Designing a nanobody against the toxin RelE

A surface that mixes lysines with exposed hydrophobic side chains poses a double problem: a binder has to cover the nonpolar patch while leaving each positive charge either solvated or paired. Such a site, formed by helices and a short strand, was the target here, on the addiction module toxin RelE from Candidatus Roizmanbacteria.

Target sequence: MRITLSSRAKKELKKIQKIDQISLVKKLKSLTDPSLQKKGEKLTGYSDMFRVRVGDYRIVYKEMKGEVYIVLIGHRKDIYQLLRQFFN

Starting nanobody: QVQLQESGGGLVQPGGSLRLSCAASGFTFRDYDMYWVRQAPEKGLEWVSTIDGGSGTTYYKDSVKGRFTVSRDNAKNTLYLQMNSLKPEDAAQYYCATIDFPGPGVDLYRGQGTQVTVSS

Predicted starting complex, target first:
Amino acid sequence: MRITLSSRAKKELKKIQKIDQISLVKKLKSLTDPSLQKKGEKLTGYSDMFRVRVGDYRIVYKEMKGEVYIVLIGHRKDIYQLLRQFFN
Amino acid sequence: QVQLQESGGGLVQPGGSLRLSCAASGFTFRDYDMYWVRQAPEKGLEWVSTIDGGSGTTYYKDSVKGRFTVSRDNAKNTLYLQMNSLKPEDAAQYYCATIDFPGPGVDLYRGQGTQVTVSS
């Protein structure tokens, strides 16, 4: 299963502090292996969208045929604002 | 293909020193940030140190600052971690790692690790 980052998710990941980048990337890769990770929490009000937590950060993603598409990565304080901006 | 191979682990007494090495191949080493991470038994993966590819800027977990020094030799494609004043809590499997962003993707590469044991 392939992983793909949206332009916004990639930008956020690259500017996050070094201490958090490894944990986030490890979690991202685990989403493509169903034997290693339970699925994230389904987002209310959005079809086929899920959220997982990594410390103070949240990863919002979609599962598509043969692909995990990373919609957003953001701090828990910002994630709802980022979701509104992404879909408006 | 990306390959990373750690070495230099072993058994030391508290207060002792070890120097870890990581031989890298299959990518343009000088362009990539390199990371040291560690994992103790039944614990999660813990970030230890980073050295930037371009600037050579170094970063350390607070508990290792002043005791550990990360460095790189771009001519030899080798990453180093000098560990001084070792404590029992530093005992772990140590991995070197890097992150690559191929197009819209992301990949994490790490080696098989090298064991550091601090006698108690």
């Amino acid at each position: 299963m392939r992983i793909t980052l949206s332009s916004r998710a990639k930008k956020e990941l690259k500017k996050i502090q070094k201490i958090d980048q490894i944990s986030l990337v490890k979690k991202l890769k685990s989403l493509t292996d169903p034997s290693l990770q339970k699925k994230g929490e389904k987002l209310t009000g959005y079809s086929d969208m899920f959220r997982v937590r990594v410390g103070d950060y949240r990863i919002v993603y979609k599962e598509m045929k043969g692909e995990v598409y990373i919609v957003l990565i953001g701090h828990r304080k910002d994630i709802y604002q980022l979701l509104r901006q992404f879909f408006n | 293909q990306v390959q990373l191979q750690e070495s230099g682990g072993g058994l030391v007494q508290p207060g002792g020193s070890l120097r870890l090495s990581c031989a890298a191949s299959g990518f343009t080493f000088r362009d990539y940030d390199m990371y040291w991470v560690r994992q103790a038994p039944e614990k999660g993966l813990e970030w230890v140190s980073t050295i930037d590819g371009g600037s050579g800027t170094t970063y350390y977990k607070d508990s290792v600052k002043g005791r550990f020094t990360v460095s790189r030799d771009n001519a030899k494609n080798t990453l180093y971690l000098q560990m001084n004043s070792l404590k029992p809590e530093d005992a772990a499997q140590y991995y070197c790692a890097t992150i690559d962003f191929p197009g819209p993707g992301v990949d994490l590469y790490r080696g098989q690790g090298t064991q550091v044991t601090v006698s108690s």

Residues are numbered sequentially along each chain, not by an antibody scheme. All structures and outcomes were computed, with each verdict resting on how a predicted interface scored and none on an experiment.

In the starting model, the binder's first two loops, CDR1 and CDR2, surrounded target Lys18 with Asp33, Thr50, Asp52 and Tyr59. Framework residues Val37, Leu45 and Trp47 lay against target Ile22, Lys26 and Ile19, respectively. The third loop, CDR3, crossed the helical surface to reach the target strand at Leu5. Each step applied several substitutions to the incumbent, the best design up to that point.

1. I99M/D107W/L108F was predicted to destabilize the complex greatly. In CDR3, Ile99 had rested on target Gln21, Ile22 and Val25, Leu108 had met target Lys26, and Asp107 had lacked a steady partner. The variant could not be placed reliably, so crowding by the new aromatic rings was only a possible explanation.

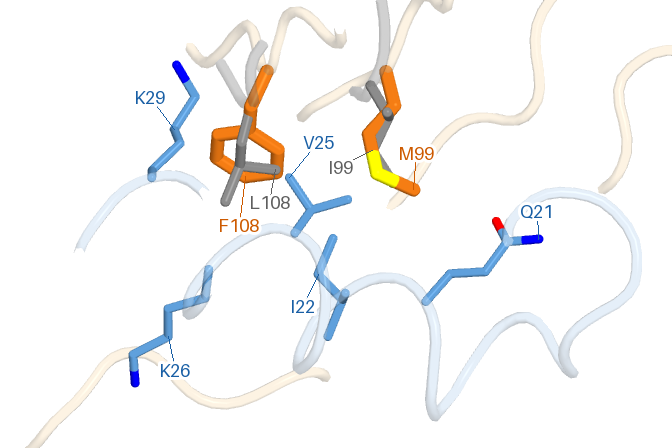
Binder substitutions I99M and L108F near target Gln21, Ile22, Val25 and Lys26, with old side chains gray, new ones orange and target residues blue. The close-ups each come from a single predicted structure, whose polar contacts are dashed; the text goes by what most predictions agree on, which may be fewer bonds.

2. F101Y/P102D was superior by the score and became the incumbent. In CDR3, Tyr101 kept the phenylalanine's packing against target Lys10, Leu13 and Lys14, and added a hydrogen bond to Gln21 and a backbone hydrogen bond to Lys10. Binder Asp102 grazed that lysine, whereas proline had made no steady contact. Either the hydroxyl or the complementary charge could have helped.

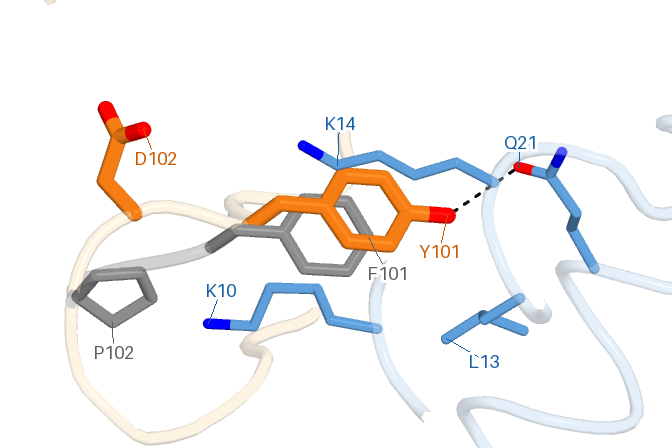
F101Y and P102D beside target Lys10, Leu13, Lys14 and Gln21.

3. D33T/Y59R/D107E left the modelled interaction about level and was not kept. Binder Thr33 traded a salt bridge to target Lys18 for simple packing, and Arg59 only brushed the lysine that tyrosine had covered. Binder Glu107 preserved the salt bridge that Asp107 now made with target Lys29. Added packing by binder Tyr35 and Ile99 may have offset the losses.

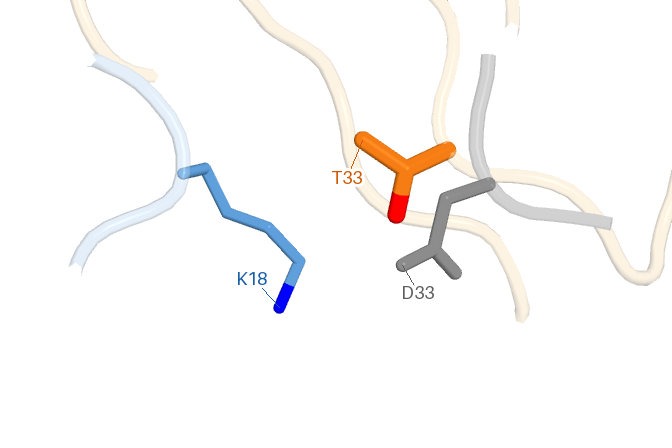
D33T next to target Lys18.

4. I99M/P104T/L108F underperformed severely in silico, yielding no dependable pose. In the incumbent's CDR3, Ile99 had touched target Val25, the Pro104 backbone had hydrogen-bonded to that of target Leu5, and Leu108 had skimmed the helix. The recurrence of I99M/L108F from step 1 cast suspicion on that pair without isolating either member.

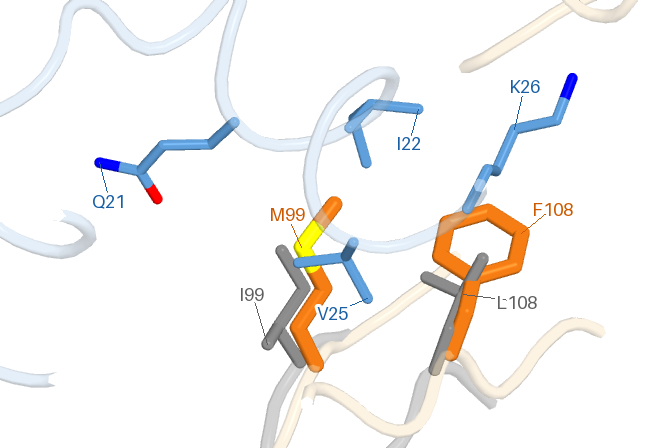
I99M and L108F, overlaid on the incumbent's pose, near target Gln21, Ile22, Val25 and Lys26.

5. With D52E/Y101F/V106I, the modelled interaction got weaker. Glu52 in CDR2 retained the salt bridge to target Lys18, while binder Phe101 gave up the hydrogen bond to target Gln21 and packing on Lys10. In CDR3, the larger Ile106 reached target Leu13 as well as Leu5 and Val25, but binder Val37 lost target Ile22. Extra contact at one position did not ensure a better interface.

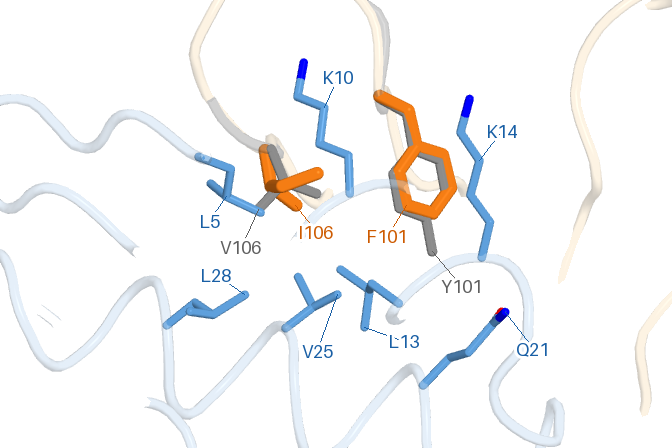
V106I and Y101F among target Leu5, Leu13, Gln21 and Val25.

6. The calculation strongly disfavored T50Q/Y59Q/V106W. Thr50 and Tyr59 in CDR2 had flanked target Lys18, and binder Val106 had sat against target Leu5 and Val25, its backbone bonded to Lys29. Tryptophan may have been too large for that space, although no trustworthy arrangement emerged to show it.

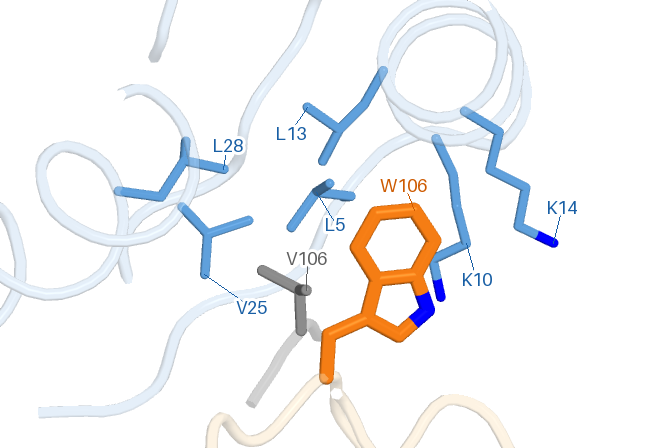
V106W, superimposed on the incumbent's pose, among target Leu5, Leu13, Val25 and Leu28.

7. T50A/P104A was inferior by the score. In CDR2, Ala50 scarcely reached target Lys18, against which threonine had packed, and framework contacts with target Lys18 and Ile22 disappeared as others formed. Binder Ala104 kept the backbone bond to target Leu5. Reduced cover at position 50 or a loop loosened by losing proline could have accounted for the decline.

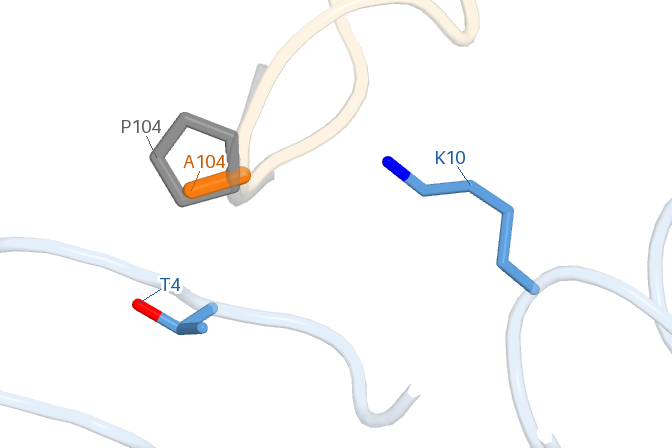
P104A near target Thr4 and Lys10.

8. D31K/Y101F was predicted to stabilize the complex and was carried forward. Position 31 in CDR1 had no steady target contact before or after. Binder Phe101 lost the bond to target Gln21 but stayed on Leu13 and Lys14, while binder Tyr35 and Val106 gained packing on target Lys18 and Leu13, respectively. These contacts did not clearly explain the gain, but the hydroxyl was evidently dispensable here.

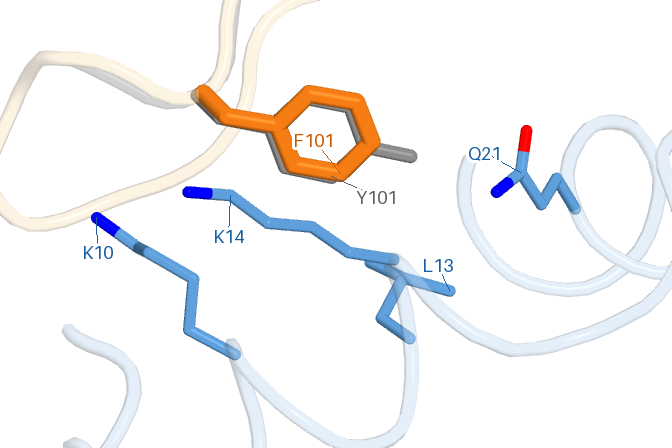
Y101F beside target Lys10, Leu13, Lys14 and Gln21.

9. D33T/F101I/G105K made the modelled interaction far weaker, and the binder found no convincing placement. The substitutions removed the CDR1 salt bridge to target Lys18, the ring lying on target Leu13 and Lys14, and a CDR3 glycine whose backbone bonded to target Lys10. Since D33T had been tolerated in step 3, the CDR3 changes were the likelier causes.

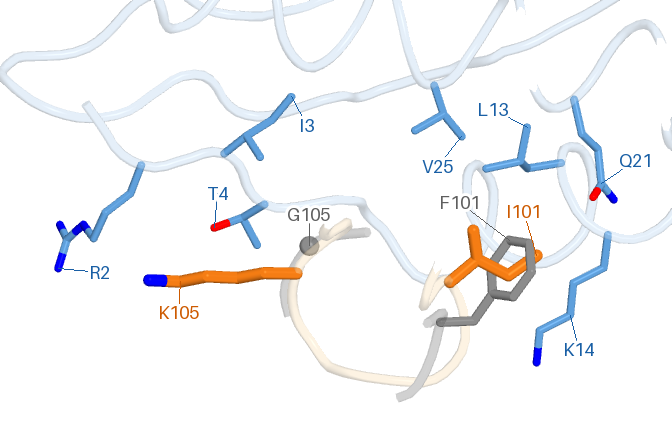
F101I and G105K near target Ile3, Thr4, Leu13 and Lys14.

10. G56D/Y59H underperformed the incumbent in silico. Both sites lay in CDR2, where position 56 made no steady target contact as either glycine or aspartate, and His59 leaned on target Lys18 as tyrosine had. The contacts left this result unexplained.

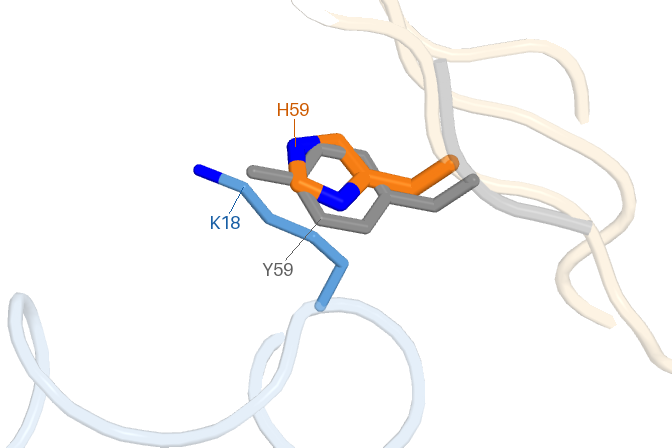
Y59H next to target Lys18.

11. G103V/P104Y was heavily disfavored by the calculation. Binder Gly103 and Pro104 had made backbone hydrogen bonds to target Lys10 and Leu5, respectively, and the variant had no well-defined pose. Glycine permits unusual backbone angles and proline restricts them, so bulky replacements plausibly disturbed the shape of this CDR3 turn.

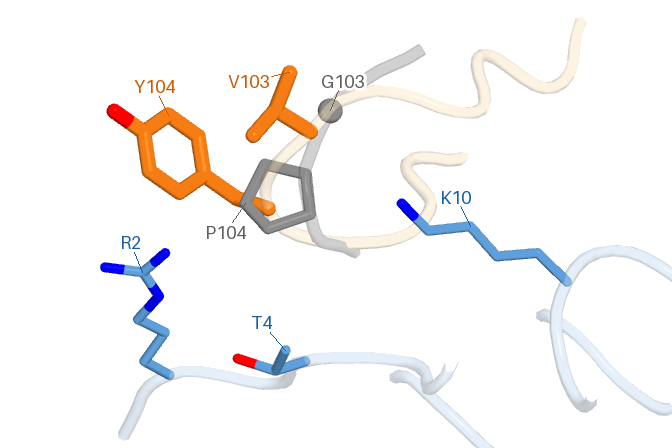
G103V and P104Y near target Arg2, Thr4 and Lys10.

12. D52W/F101E/G105Q was far inferior by the score. The binder moved to a different pose, in which these positions no longer met target Lys18, Leu13, Lys14 or Lys10. Instead, Trp52 lay on target Asp56, His75 and Arg76, Glu101 formed salt bridges with target Arg51, Arg53 and Arg58, and Gln105 met target Lys42 and Thr44. A carboxylate probably suited the ring's former nonpolar seat poorly.

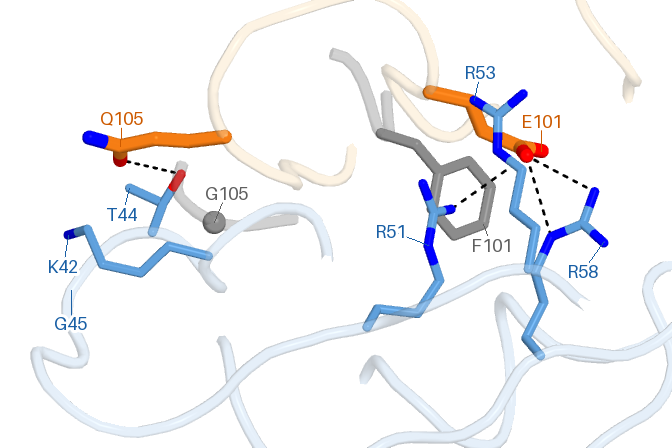
F101E and G105Q, with the incumbent laid onto the variant's pose, near target Lys42, Thr44, Arg51, Arg53 and Arg58.

13. P104S/G105Y was predicted to destabilize the complex severely. The original CDR3 residues had held target Leu5 and Lys10 through their backbones, and the variant's position was uncertain. Alanine at 104 had preserved the strand contact in step 7, which made tyrosine in place of glycine the stronger suspect, though serine was not cleared.

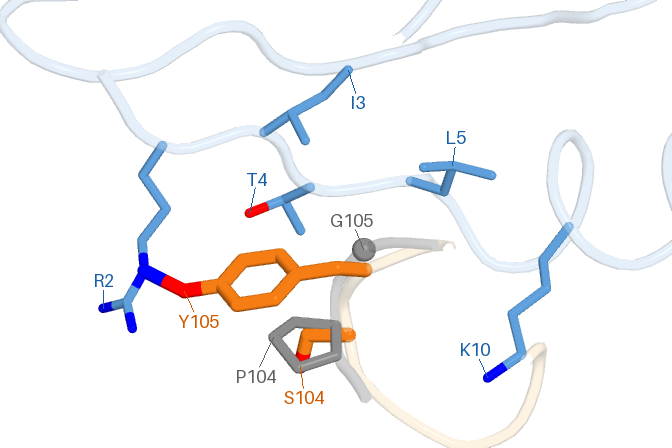
P104S and G105Y alongside target Ile3, Thr4, Leu5 and Lys10.

14. D52E/Y59H/F101Y outperformed the incumbent in silico and replaced it. Binder Tyr101 regained the hydrogen bond to target Gln21, while binder Tyr35 switched from bonding with that glutamine to packing against it. In CDR2, Glu52 and His59 both lay against target Lys18, with no salt bridge from position 52. D52E and Y59H had each appeared in a losing combination, so their value may have depended on the accompanying substitutions.

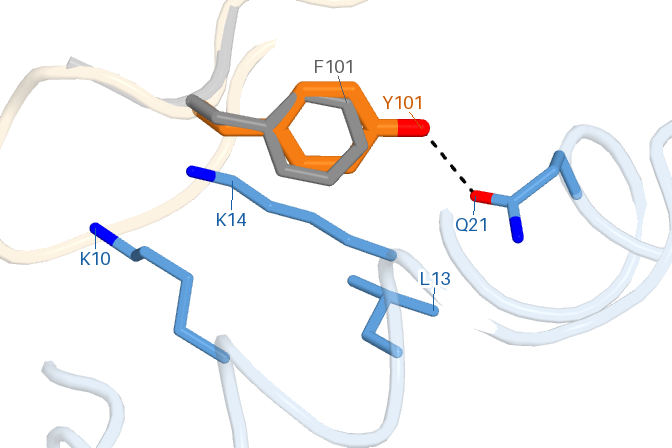
F101Y among target Lys10, Leu13, Lys14 and Gln21.

15. Under D33Y/L108W, the modelled interaction got much weaker. Tyr33 in CDR1 touched target Lys18 but could not pair with its charge, and binder Glu52 lost that lysine. Trp108 in CDR3 pressed on target Ile22, which leucine had only skimmed, while binder Tyr35 and Ile99 lost target Gln21. The large rings may have displaced their neighbors, since losing the salt bridge had been tolerated in step 3.

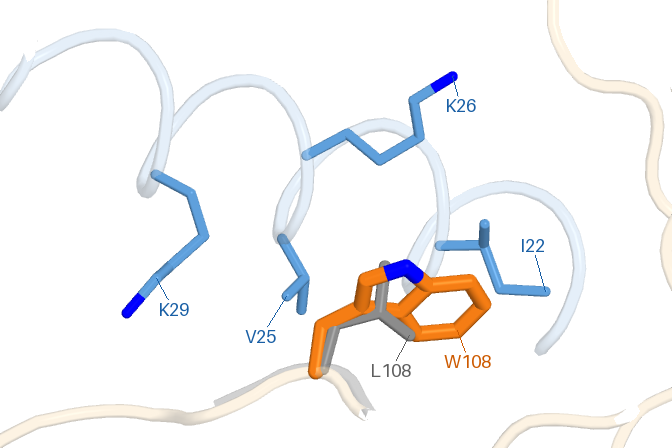
L108W near target Ile22, Val25, Lys26 and Lys29.

16. Y101F/G103R/V106E was strongly disfavored by the calculation, and no credible complex formed. Phenylalanine had been acceptable at binder position 101, which pointed to the other CDR3 changes. Arginine replaced a glycine bonded to target Lys10, risking charge repulsion, and glutamate put a charge where valine had covered target Val25.

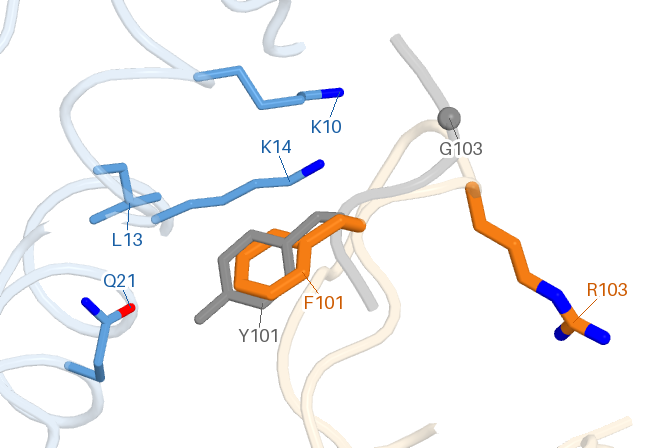
Y101F and G103R, overlaid on the incumbent's pose, beside target Lys10, Leu13, Lys14 and Gln21.

17. D33E/D102E/G105R underperformed by a wide margin in silico and left the pose unresolved. Binder Asp33 had paired with target Lys18 and Asp102 had grazed target Lys10, and both kept their charge on lengthening. G105R was the more drastic change, again removing the glycine whose backbone bonded to that same Lys10, but its effect was not isolated.

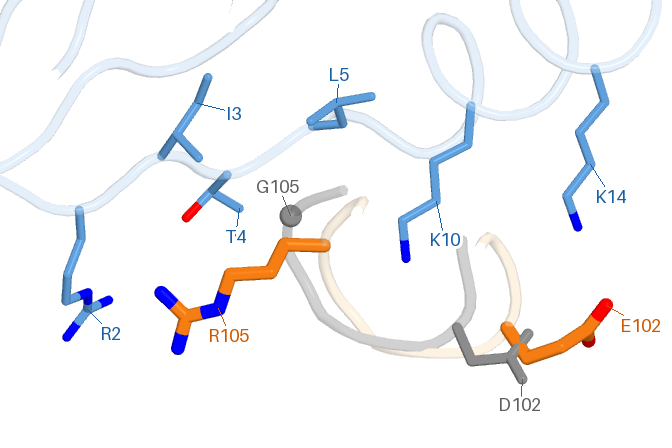
D102E and G105R near target Thr4, Leu5, Lys10 and Lys14.

18. Y35T/V106D was predicted to destabilize the complex sharply. Tyr35 in CDR1 had covered target Gln21 and Ile22, and Val106 in CDR3 had covered target Val25. No reliable structure resulted, but shrinking one side chain and charging the other probably undermined the nonpolar center of the interface.

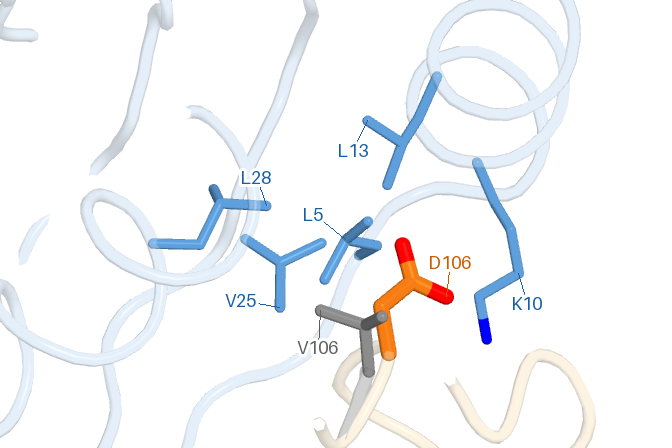
V106D, superimposed on the incumbent's pose, among target Leu5, Leu13, Val25 and Leu28.

19. H59Y/Y101F/D102P, which restored three starting residues, was far inferior by the score. Binder Tyr59 still lay on target Lys18, but Phe101 lost its hydrogen bonds to target Gln21 and Lys10. Binder Pro102 had no steady partner, and the Gly105 backbone also released target Lys10. Phe101 had kept its backbone bond when next to Asp102, so proline may have altered the loop's fit around the lysine.

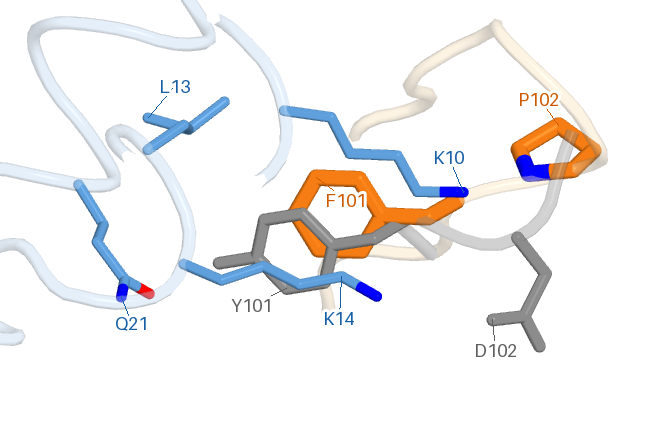
Y101F and D102P beside target Lys10, Leu13, Lys14 and Gln21.

The best design overall came from step 14. It carried D31K/D52E/Y59H/F101Y/P102D, was far superior to the start by the score, and had a confidently predicted interface.

Final nanobody: QVQLQESGGGLVQPGGSLRLSCAASGFTFRKYDMYWVRQAPEKGLEWVSTIEGGSGTTHYKDSVKGRFTVSRDNAKNTLYLQMNSLKPEDAAQYYCATIDYDGPGVDLYRGQGTQVTVSS

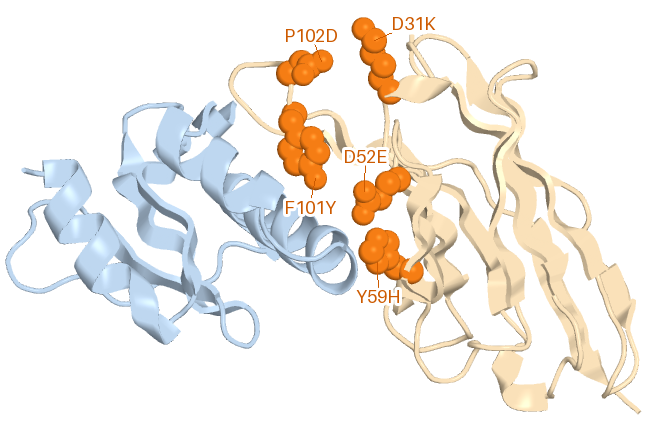
The whole final complex, with the target pale blue, the binder pale orange and side chains that differ from the start shown as orange spheres.

The predictions favored a binder whose CDR3 met target Lys10 and Leu5 through its backbone. That meant an aromatic ring at 101 over target Leu13 and Lys14, with tyrosine also able to reach Gln21, followed by Asp102 and an intact Gly103, Pro104 and Gly105. They also favored keeping binder Tyr35, Ile99 and Val106 over target Ile22 and Val25, supported by hydrophobic framework residues that were never varied. At the charged edges, binder Asp33 and Asp107 paired with target Lys18 and Lys29, while Thr50, Glu52 and His59 enclosed the former lysine in a region that allowed some variation.

The combinations that fared worst in the calculations included those that replaced either CDR3 glycine at 103 or 105, removed the ring at 101, restored proline at 102, put an acid or tryptophan at 106, or put an aromatic residue at 108. Because every step changed several residues, these preferences remained inferences from combinations.